The target was an antitoxin Xre/MbcA/ParS-like toxin-binding domain-containing protein from Alphaproteobacteria, possibly just one domain of it.

Target sequence: MTEEEITAILGPVDEILIAEINQTGATSEELAEAWAWLNADEALINEGRPHPSGRVGALVEILESIEPDPDA

Starting antibody Fv, with heavy (HC) and light (LC) chains each numbered sequentially: VH: QVQLVQSGGGVVQPGRSLKLSCLASGYIKTIRKLNWVKQRPGRGLEWIGRIDLKKKTIHYNQDFKDRFTISRDKSKNTLYLQMNSLRPEDTAVYYCARLLSTFFQDWGQGTLVTVSS VL: DIQMTQSPSTLSASVGDRVTITCKASENIYDDLSWYQQKPGKAPKLLIYGADDLQTGVPSRFSGSGSGTDFTLTISSLQPDDFATYYCGQSDDSSSTFGQGTKVEVK

Structure prediction before any mutation:
């Protein structure tokens, strides 16, 4: 994915995160789906499984990992 | 990319203790779940346990919980495996591995531990 | 505890053969299955995750299929670099388990 495709979905992000996202080999559609999972978009939570899988699941964990640590 | 560099192995006598190290580097902001995996000579992979650095939780395979302890040093980005009361069957290569979602994306090079009289 | 059972334990094949390895989970794991390749003296390497998603840099002759409890790794045309041991694996919130491994060796 290009930086522009990533920032169109996520907004501004640093180059380290862009590199991690692209290492998954994910498409822009998969990144948009991961973003929807993080924002609890119910339209995408509809397969009877408890969590996203594959590239989408990888992206969700990557994006969750950069959230501020509440203990900091 | 995530890189995991291991150290701390060696030859020890039964009943002794050993502490293995795993240094994480690269895109460490996204490293969340770090694991230890055992492989005896000529045998398969056996999961020992993991630490979740965001949830602050540690889970163990029941077979190892009594003698092995997982810890980390945040300032050094280092994961540890403390192994106590070592037995000959603990002779193995020990891997540290990063779990991303449900799969082991990144693996250390492995550390050989030999427990022998 | 989820048990992962691979078959066969050992497989003899020639370059160019189609190779199929199976993995069965004792419980439904959805598509949360991964496949690993390991060569002697080296760490395991991720091949496939999410049952059928190919890791970046892995040749397209590798493919995965299955869901629920029954999963398959296929090598469409075996190459010399593919003689190795293969493991399936699963992870949940509190544990991880691996199959016992399948050694693919020269016929």
């Amino acid at each position: 994915m290009t930086e522009e495709e990533i920032t169109a979905i996520l907004g501004p992000v640093d180059e380290i995160l862009i590199a991690e996202i692209n290492q998954t080999g994910a498409t822009s559609e998969e990144l948009a789906e991961a973003w929807a999972w993080l924002n609890a978009d119910e339209a995408l939570i509809n397969e009877g499984r408890p969590h996203p899988s594959g590239r989408v699941g990888a992206l969700v964990e990557i994006l969750e990992s950069i959230e501020p640590d509440p203990d900091a | 990319q995530v890189q995991l560099v291991q150290s701390g192995g060696g030859v020890v006598q039964p009943g002794r203790s050993l502490k293995l190290s795993c240094l994480a580097s690269g895109y460490i902001k996204t490293i969340r779940k770090l694991n230890w995996v055992k492989q005896r000579p000529g045998r398969g992979l056996e999961w020992i346990g993991r630490i979740d650095l965001k949830k602050k939780t540690i889970h163990y395979n029941q077979d190892f919980k009594d003698r092995f302890t997982i810890s980390r040093d945040k300032s050094k980005n280092t994961l540890y495996l403390q192994m106590n009361s070592l037995r000959p069957e603990d002779t193995a290569v020990y891997y540290c591995a990063r779990l991303l979602s449900t799969f082991f994306q990144d693996w250390g090079q492995g550390t050989l531990v030999t427990v022998s009289s | 505890d989820i048990q992962m059972t691979q078959s066969p334990s050992t497989l003899s094949a020639s370059v160019g053969d189609r190779v199929t390895i199976t993995c069965k989970a004792s419980e439904n794991i959805y598509d949360d299955l991964s496949w690993y390749q390991q060569k002697p003296g080296k760490a395991p390497k991720l091949l496939i995750y999410g049952a059928d998603d190919l890791q970046t840099g892995v040749p397209s002759r590798f493919s995965g299929s299955g869901s629920g409890t029954d999963f398959t790794l296929t090598i469409s045309s075996l190459q010399p670099d593919d003689f190795a041991t293969y493991y399936c694996g699963q992870s949940d919130d509190s544990s991880s388990t691996f199959g016992q491994g399948t050694k693919v060796e020269v016929k």

All structures and binding effects here were computed, and none was tested by experiment.

## Step 1: HC 33, 54 and 56

HC Lys33→Leu, Lys54→Val and Lys56→Arg together scored far below the starting design, our initial baseline. There, HC Lys33 formed a salt bridge with target Glu61, HC Lys54 hydrogen-bonded to the backbone of target Glu64 and Glu67, and HC Lys56 paired with target Asp69 and Asp71. The variant could not be placed reliably, perhaps because it brought less positive charge to this acidic surface.

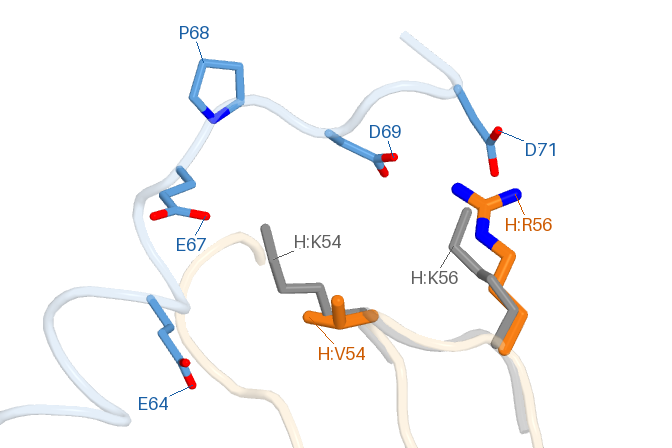
HC Lys56→Arg and Lys54→Val are overlaid on the baseline pose near target Glu64, Glu67, Asp69 and Asp71, with old side chains gray, new ones orange and target residues blue. In every panel, a dashed line is a polar contact in that particular model; the description keeps to bonds found in a majority of the models.

## Step 2: HC 29 and 54, LC 49

With HC Lys29→Val, HC Lys54→Arg and LC Tyr49→Asn, predicted affinity hardly moved, and the baseline stayed. HC Val29 gave up a salt bridge to target Asp14 and only grazed Glu20. LC Asn49 lost the tyrosine's hydrogen bonds to target Thr24 and Arg55, and most of its packing on Gly54 and Arg55. HC Arg54, however, gained a salt bridge to target Glu67, so gains and losses may have cancelled.

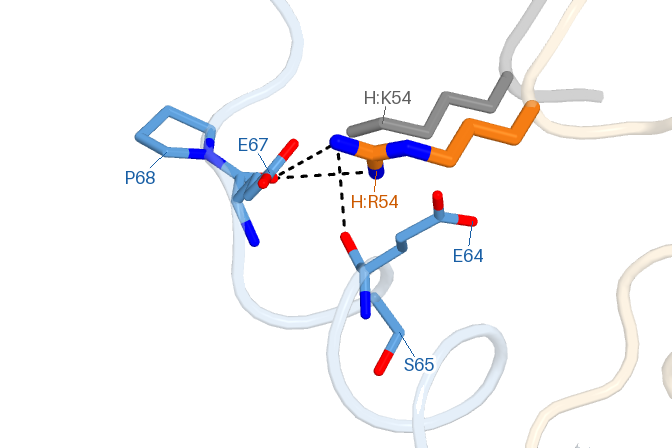
HC Lys54→Arg is shown beside target Glu64, Ser65, Glu67 and Pro68.

## Step 3: HC 54 and 56, LC 32

HC Lys54→Ala, HC Lys56→Tyr and LC Asp32→Gln were predicted to impair binding severely. No dependable pose emerged. Neither new HC side chain could supply a positive charge to the target's acidic tail, and LC Asp32 had both packed against and hydrogen-bonded to target His51. Any of these changes could have mattered.

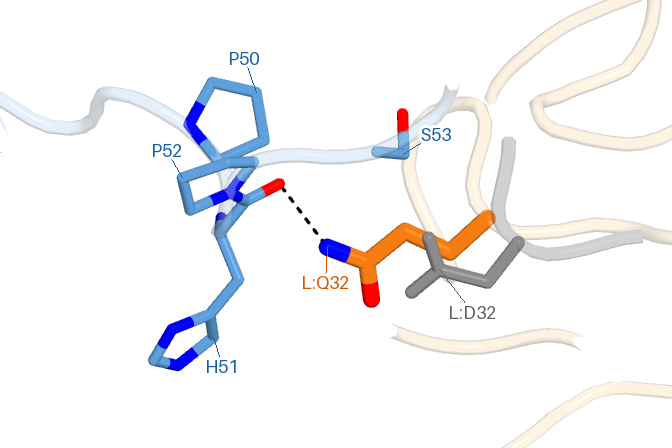
LC Asp32→Gln is shown with target Pro50 through Ser53.

## Step 4: HC 32 and 102, LC 32

Predicted affinity fell sharply with HC Arg32→Glu, HC Thr102→Phe and LC Asp32→Asn. HC Arg32 had rested on target Glu61 and formed a salt bridge with Glu64, so a glutamate there might have been repelled. But the variant's position was uncertain, and it also altered the partner of target His51 and enlarged HC 102, which had made no steady contact.

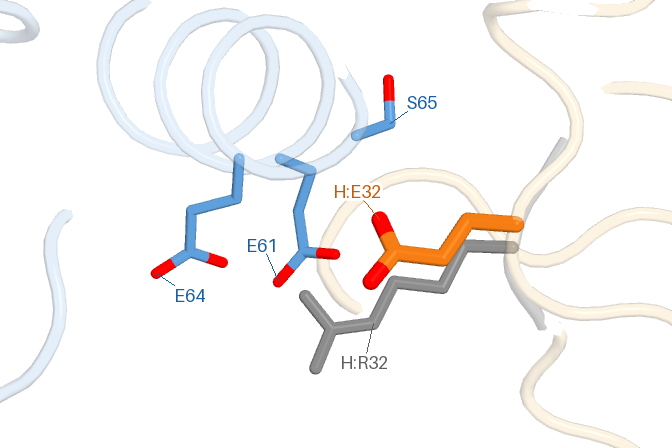
HC Arg32→Glu appears beside target Glu61, Glu64 and Ser65.

## Step 5: HC 32

HC Arg32→His alone scored about level with the baseline and was not kept. The histidine packed against target Glu61 and Glu64 without the arginine's salt bridge. This suggested that the bridge was dispensable, at least when a largely neutral side chain preserved the packing.

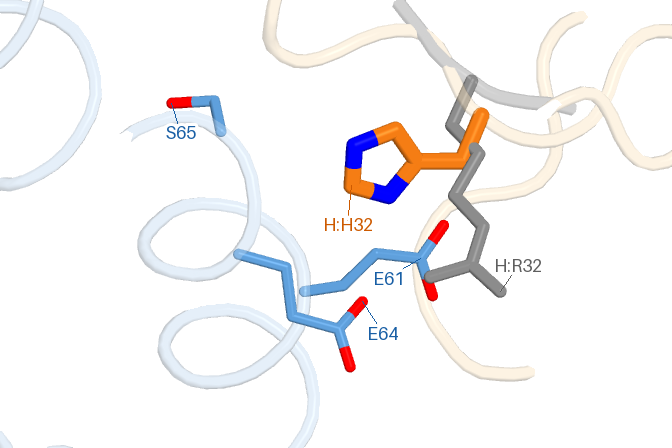
HC Arg32→His is drawn with target Glu61, Glu64 and Ser65.

## Step 6: LC 30 and 32

The pair LC Tyr30→Gln and Asp32→Lys was predicted to impair binding. In the baseline, the tyrosine lay against target Pro50 and the aspartate held neighboring His51. The variant gave no trustworthy pose, but losing an aromatic face and reversing a charge plausibly loosened the hold on this target loop.

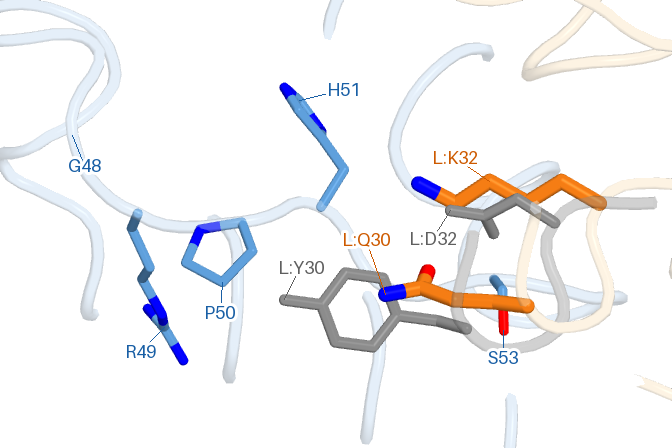
LC Asp32→Lys and Tyr30→Gln are shown near target Arg49, Pro50, His51 and Ser53.

## Step 7: HC 56 and 100

HC Lys56→Pro with Leu100→Phe scored far below the baseline. HC Leu100, in CDR-H3, had sat against Ala58, Glu61 and Ile62 on a target helix, where a rigid ring may have fitted poorly. Proline also removed the charge that paired with target Asp69 and Asp71. The model did not settle on a pose, and either replacement could have been responsible.

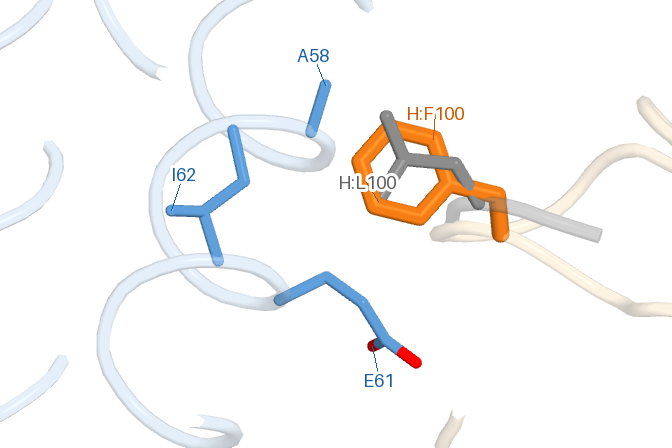
HC Leu100→Phe is shown against target Ala58, Glu61 and Ile62.

## Step 8: HC 33 and 54, LC 49

For HC Lys33→Glu, HC Lys54→Arg and LC Tyr49→Phe, predicted affinity fell. The new contacts could not be established. Since HC Arg54 had been accommodated in step 2, a likelier suspect was HC Glu33, which put an acid where lysine had paired with target Glu61. LC Phe49 also lacked the tyrosine's hydrogen-bonding hydroxyl, with an effect that could not be separated here.

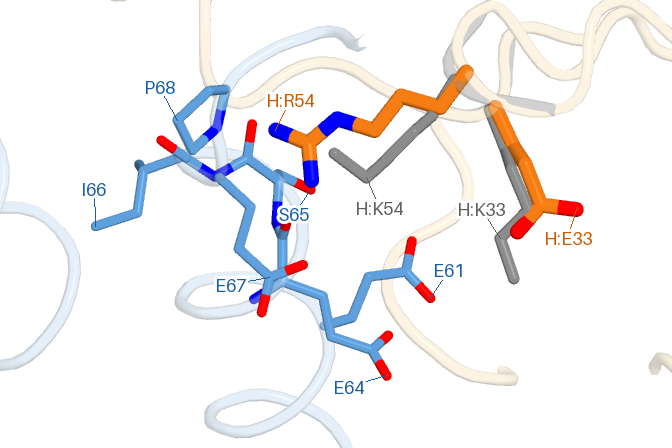
HC Lys54→Arg and Lys33→Glu are overlaid on the baseline pose beside target Glu61 and Glu64 through Pro68.

## Step 9: HC 102

HC Thr102→Leu left predicted affinity essentially unchanged and was not adopted. Neither side chain touched the target consistently, so the added hydrophobic surface apparently found nothing to pack against. Elsewhere, HC Lys54 lost its hydrogen bond to the backbone of target Glu67, at no evident cost.

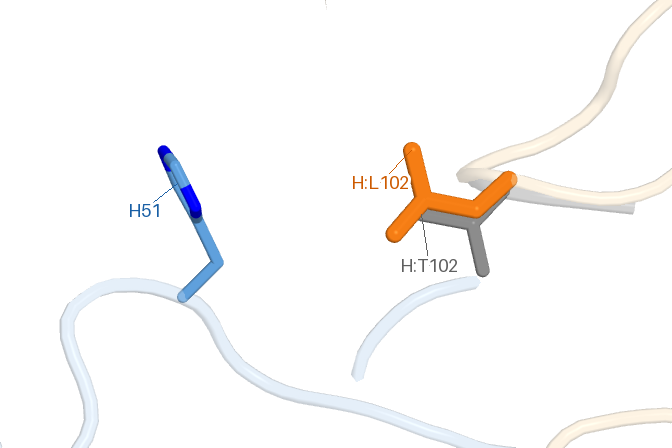
HC Thr102→Leu is drawn with target His51.

## Step 10: HC 31 and 57, LC 93

HC Ile31→Leu, HC Thr57→Glu and LC Asp93→Glu scored about the same as the baseline, which remained the starting design. All three lay in CDR loops, yet none made steady target contact before or after. That probably explained the lack of effect.

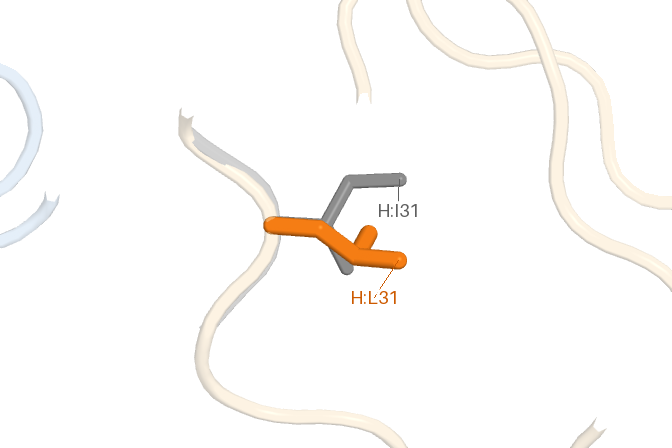
HC Ile31→Leu is shown with no target residue near enough to draw.

## Step 11: HC 101, LC 49

A large fall in predicted affinity followed HC Ser101→Asp with LC Tyr49→Arg. HC Ser101 had nestled against target Gly57 while its backbone hydrogen-bonded to Glu61, and LC Tyr49 had covered target Gly54 and Arg55. With no reliable pose, the cause remained uncertain, but each replacement risked pairing like charges: aspartate near target Glu61, and arginine near target Arg55.

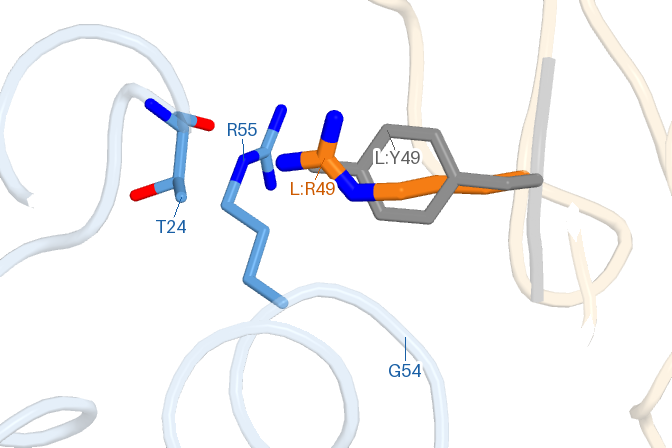
LC Tyr49→Arg is overlaid on the baseline pose near target Thr24, Gly54 and Arg55.

## Step 12: HC 29

HC Lys29→Thr was predicted to improve binding and became the new baseline. This CDR-H1 residue traded its salt bridge with target Asp14 for a hydrogen bond to Glu20, a backbone hydrogen bond to Ser65 and packing on Ile66. HC Thr30 also gained a hydrogen bond to target Glu20, while HC Leu100 lost contact with Ile62. The hydroxyl may have helped seat the loop, since the similarly shaped valine in step 2 had only brushed the target.

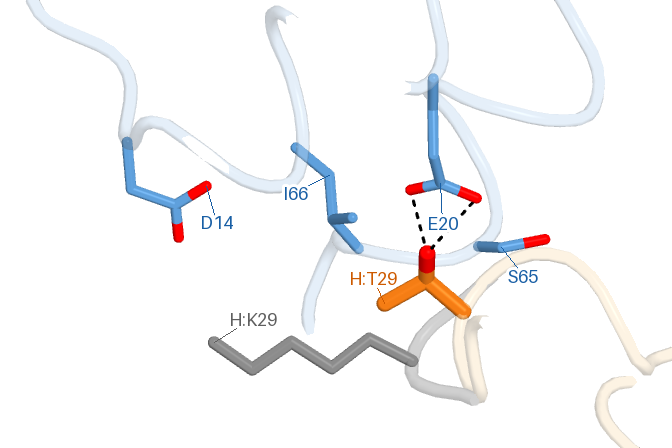
HC Lys29→Thr is shown among target Asp14, Glu20, Ser65 and Ile66.

## Step 13: LC 49 and 53

LC Tyr49→Phe with Asp53→Ala scored above the baseline, and both were carried forward. LC Phe49, a framework residue, kept the packing on target Gly54 and Arg55 but lost the hydrogen bond to Arg55. LC Ala53 gave up a salt bridge and a hydrogen bond to that same arginine, and scarcely reached it. The contacts alone did not explain the gain. Possibly those polar bonds had not repaid the cost of stripping water from the groups involved.

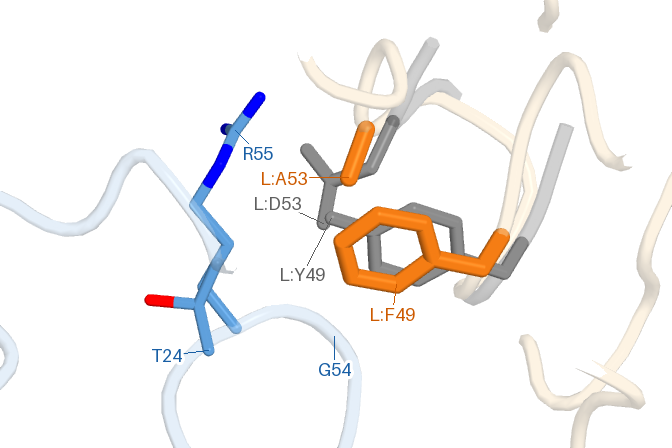
LC Tyr49→Phe and Asp53→Ala appear with target Thr24, Gly54 and Arg55.

## Step 14: HC 29 and 30, LC 53

Predicted affinity rose with HC Thr29→Tyr, HC Thr30→Ser and LC Ala53→Val, and all three entered the baseline. In the preceding model, HC Thr29 had bonded to target Glu20 through both side chain and backbone. Tyrosine kept the backbone bond, hydrogen-bonded to target Asp14, and packed across Asp14, Ile16, Leu17, Ser65 and Ile66. HC 30 exchanged packing on target Ser65 for packing on Ile62 and hydrogen bonds to Glu20. LC Val53 rested on target Arg55, which alanine had barely reached. Broader packing plausibly drove the gain, though no single replacement could be credited.

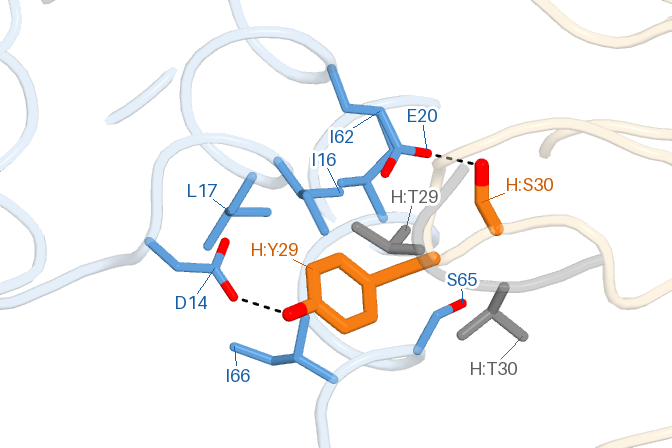
HC Thr29→Tyr and Thr30→Ser are shown with target Asp14, Ile16, Leu17, Glu20, Ile62, Ser65 and Ile66.

## Step 15: HC 30 and 101, LC 53

HC Ser30→Arg, HC Ser101→Thr and LC Val53→Asp scored far below the baseline, and the variant had no well-defined placement. Arginine may have been too bulky for the serine's spot by target Glu20 and Ile62, despite its suitable charge. Threonine added a branch next to target Gly57, and aspartate replaced the nonpolar surface on Arg55, although earlier designs had accommodated it there.

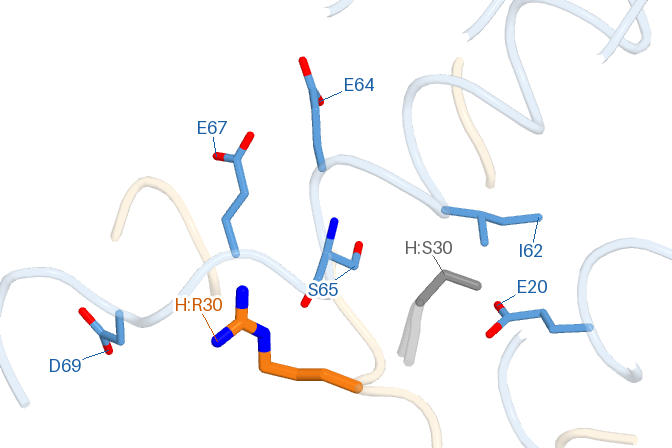
HC Ser30→Arg is overlaid on the baseline pose near target Glu20, Ile62, Glu64 and Ser65.

## Step 16: HC 100 and 101

Together, HC Leu100→Val and Ser101→Gln were predicted to impair binding greatly. The original pair had fitted against target Gly57, Ala58 and Glu61. Valine might have fallen short of that helix, while glutamine might have crowded it. Neither idea could be checked without a credible pose.

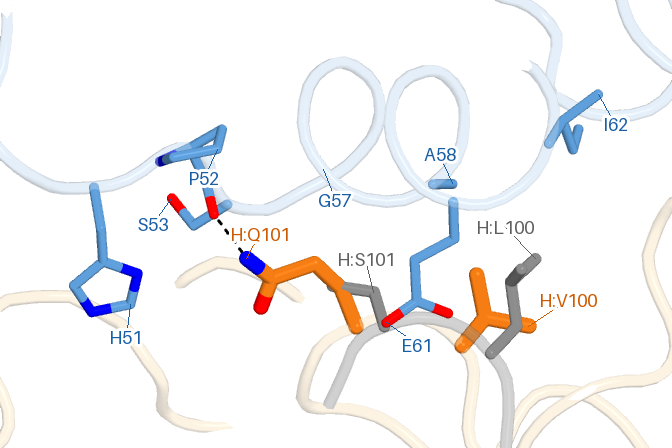
HC Ser101→Gln and Leu100→Val are drawn near target Gly57, Ala58, Glu61 and Ile62.

## Step 17: HC 28 and 101, LC 32

With HC Ile28→Lys, HC Ser101→Asn and LC Asp32→Thr, predicted affinity dropped steeply. HC 28 swapped packing on target Glu20 for a backbone hydrogen bond, without forming a salt bridge. HC Asn101 kept the serine's contacts and added a hydrogen bond to the backbone of target Gly57. LC Thr32, however, let go of target His51, LC Tyr30 left Pro50, and HC Lys56 lost its bridge to Asp71. The weakened hold on the target's His51 loop was a plausible contributor.

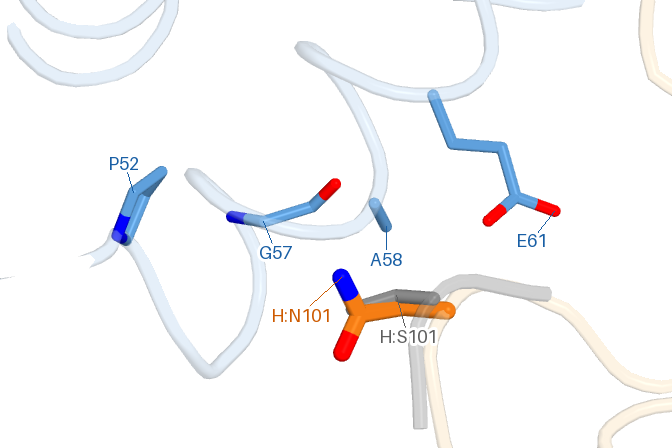
HC Ser101→Asn is shown beside target Pro52, Gly57, Ala58 and Glu61.

## Step 18: HC 30 and 103, LC 54

HC Ser30→Asp, HC Phe103→Trp and LC Leu54→Val scored far below the baseline. HC Asp30 lost the serine's contacts with target Glu20 and Ile62 and ended up near the like charge of Asp69. HC Trp103 extended its packing from target Ala58 to Gly54, while LC 54 still only skimmed Arg55. LC Asp31 and Asp32 gained salt bridges to target Arg49, but LC Tyr30 left Pro50 and HC Tyr29 stopped packing on Asp14. The binder seemed to have shifted, perhaps because the new aspartate was repelled.

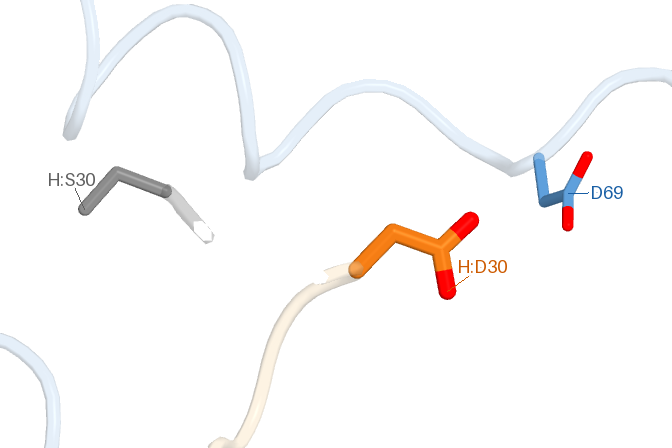
HC Ser30→Asp is shown near target Asp69, with the earlier binder overlaid on the new pose.

## The resulting design

The best design came from step 14. It carried HC Lys29→Tyr, HC Thr30→Ser, LC Tyr49→Phe and LC Asp53→Val, and scored far above the start, with a confidently modeled interface.

Final sequence: VH: QVQLVQSGGGVVQPGRSLKLSCLASGYIYSIRKLNWVKQRPGRGLEWIGRIDLKKKTIHYNQDFKDRFTISRDKSKNTLYLQMNSLRPEDTAVYYCARLLSTFFQDWGQGTLVTVSS VL: DIQMTQSPSTLSASVGDRVTITCKASENIYDDLSWYQQKPGKAPKLLIFGADVLQTGVPSRFSGSGSGTDFTLTISSLQPDDFATYYCGQSDDSSSTFGQGTKVEVK

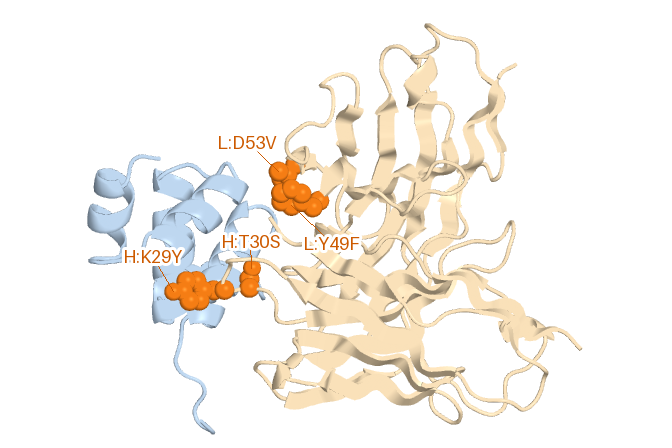
The whole final complex has the target in pale blue, the binder in pale orange, and side chains that differ from the start as orange spheres.

## What the predictions favored

Against target Ile16, Leu17 and Ile66, the predictions favored tyrosine at HC 29, with a ring for packing and a polar tip for Asp14. Beside it, they favored a small hydroxyl-bearing residue at HC 30 to engage target Glu20. Over target Gly54 and Arg55, they favored nonpolar packing from LC Phe49 and Val53, even at the expense of a salt bridge.

Elsewhere they favored keeping what was there, although that evidence came from combined replacements. HC Lys33, Lys54 and Lys56 faced the target's acidic stretch from Glu61 to Asp71, with arginine apparently tolerated at HC 54. The aliphatic HC Leu100, small Ser101 and aromatic Phe103 fitted the helix around target Gly57 and Ala58. LC Tyr30 and Asp32 held target Pro50 and His51. HC 32 accepted histidine, and changes at non-contacting positions offered no predicted benefit.

The changes to avoid, by these predictions, were acids at HC 30, 32, 33 or 101, arginine at HC 30 or LC 49, loss of the HC lysines' charge, resizing of HC 100 or 101, and replacement of LC Asp32.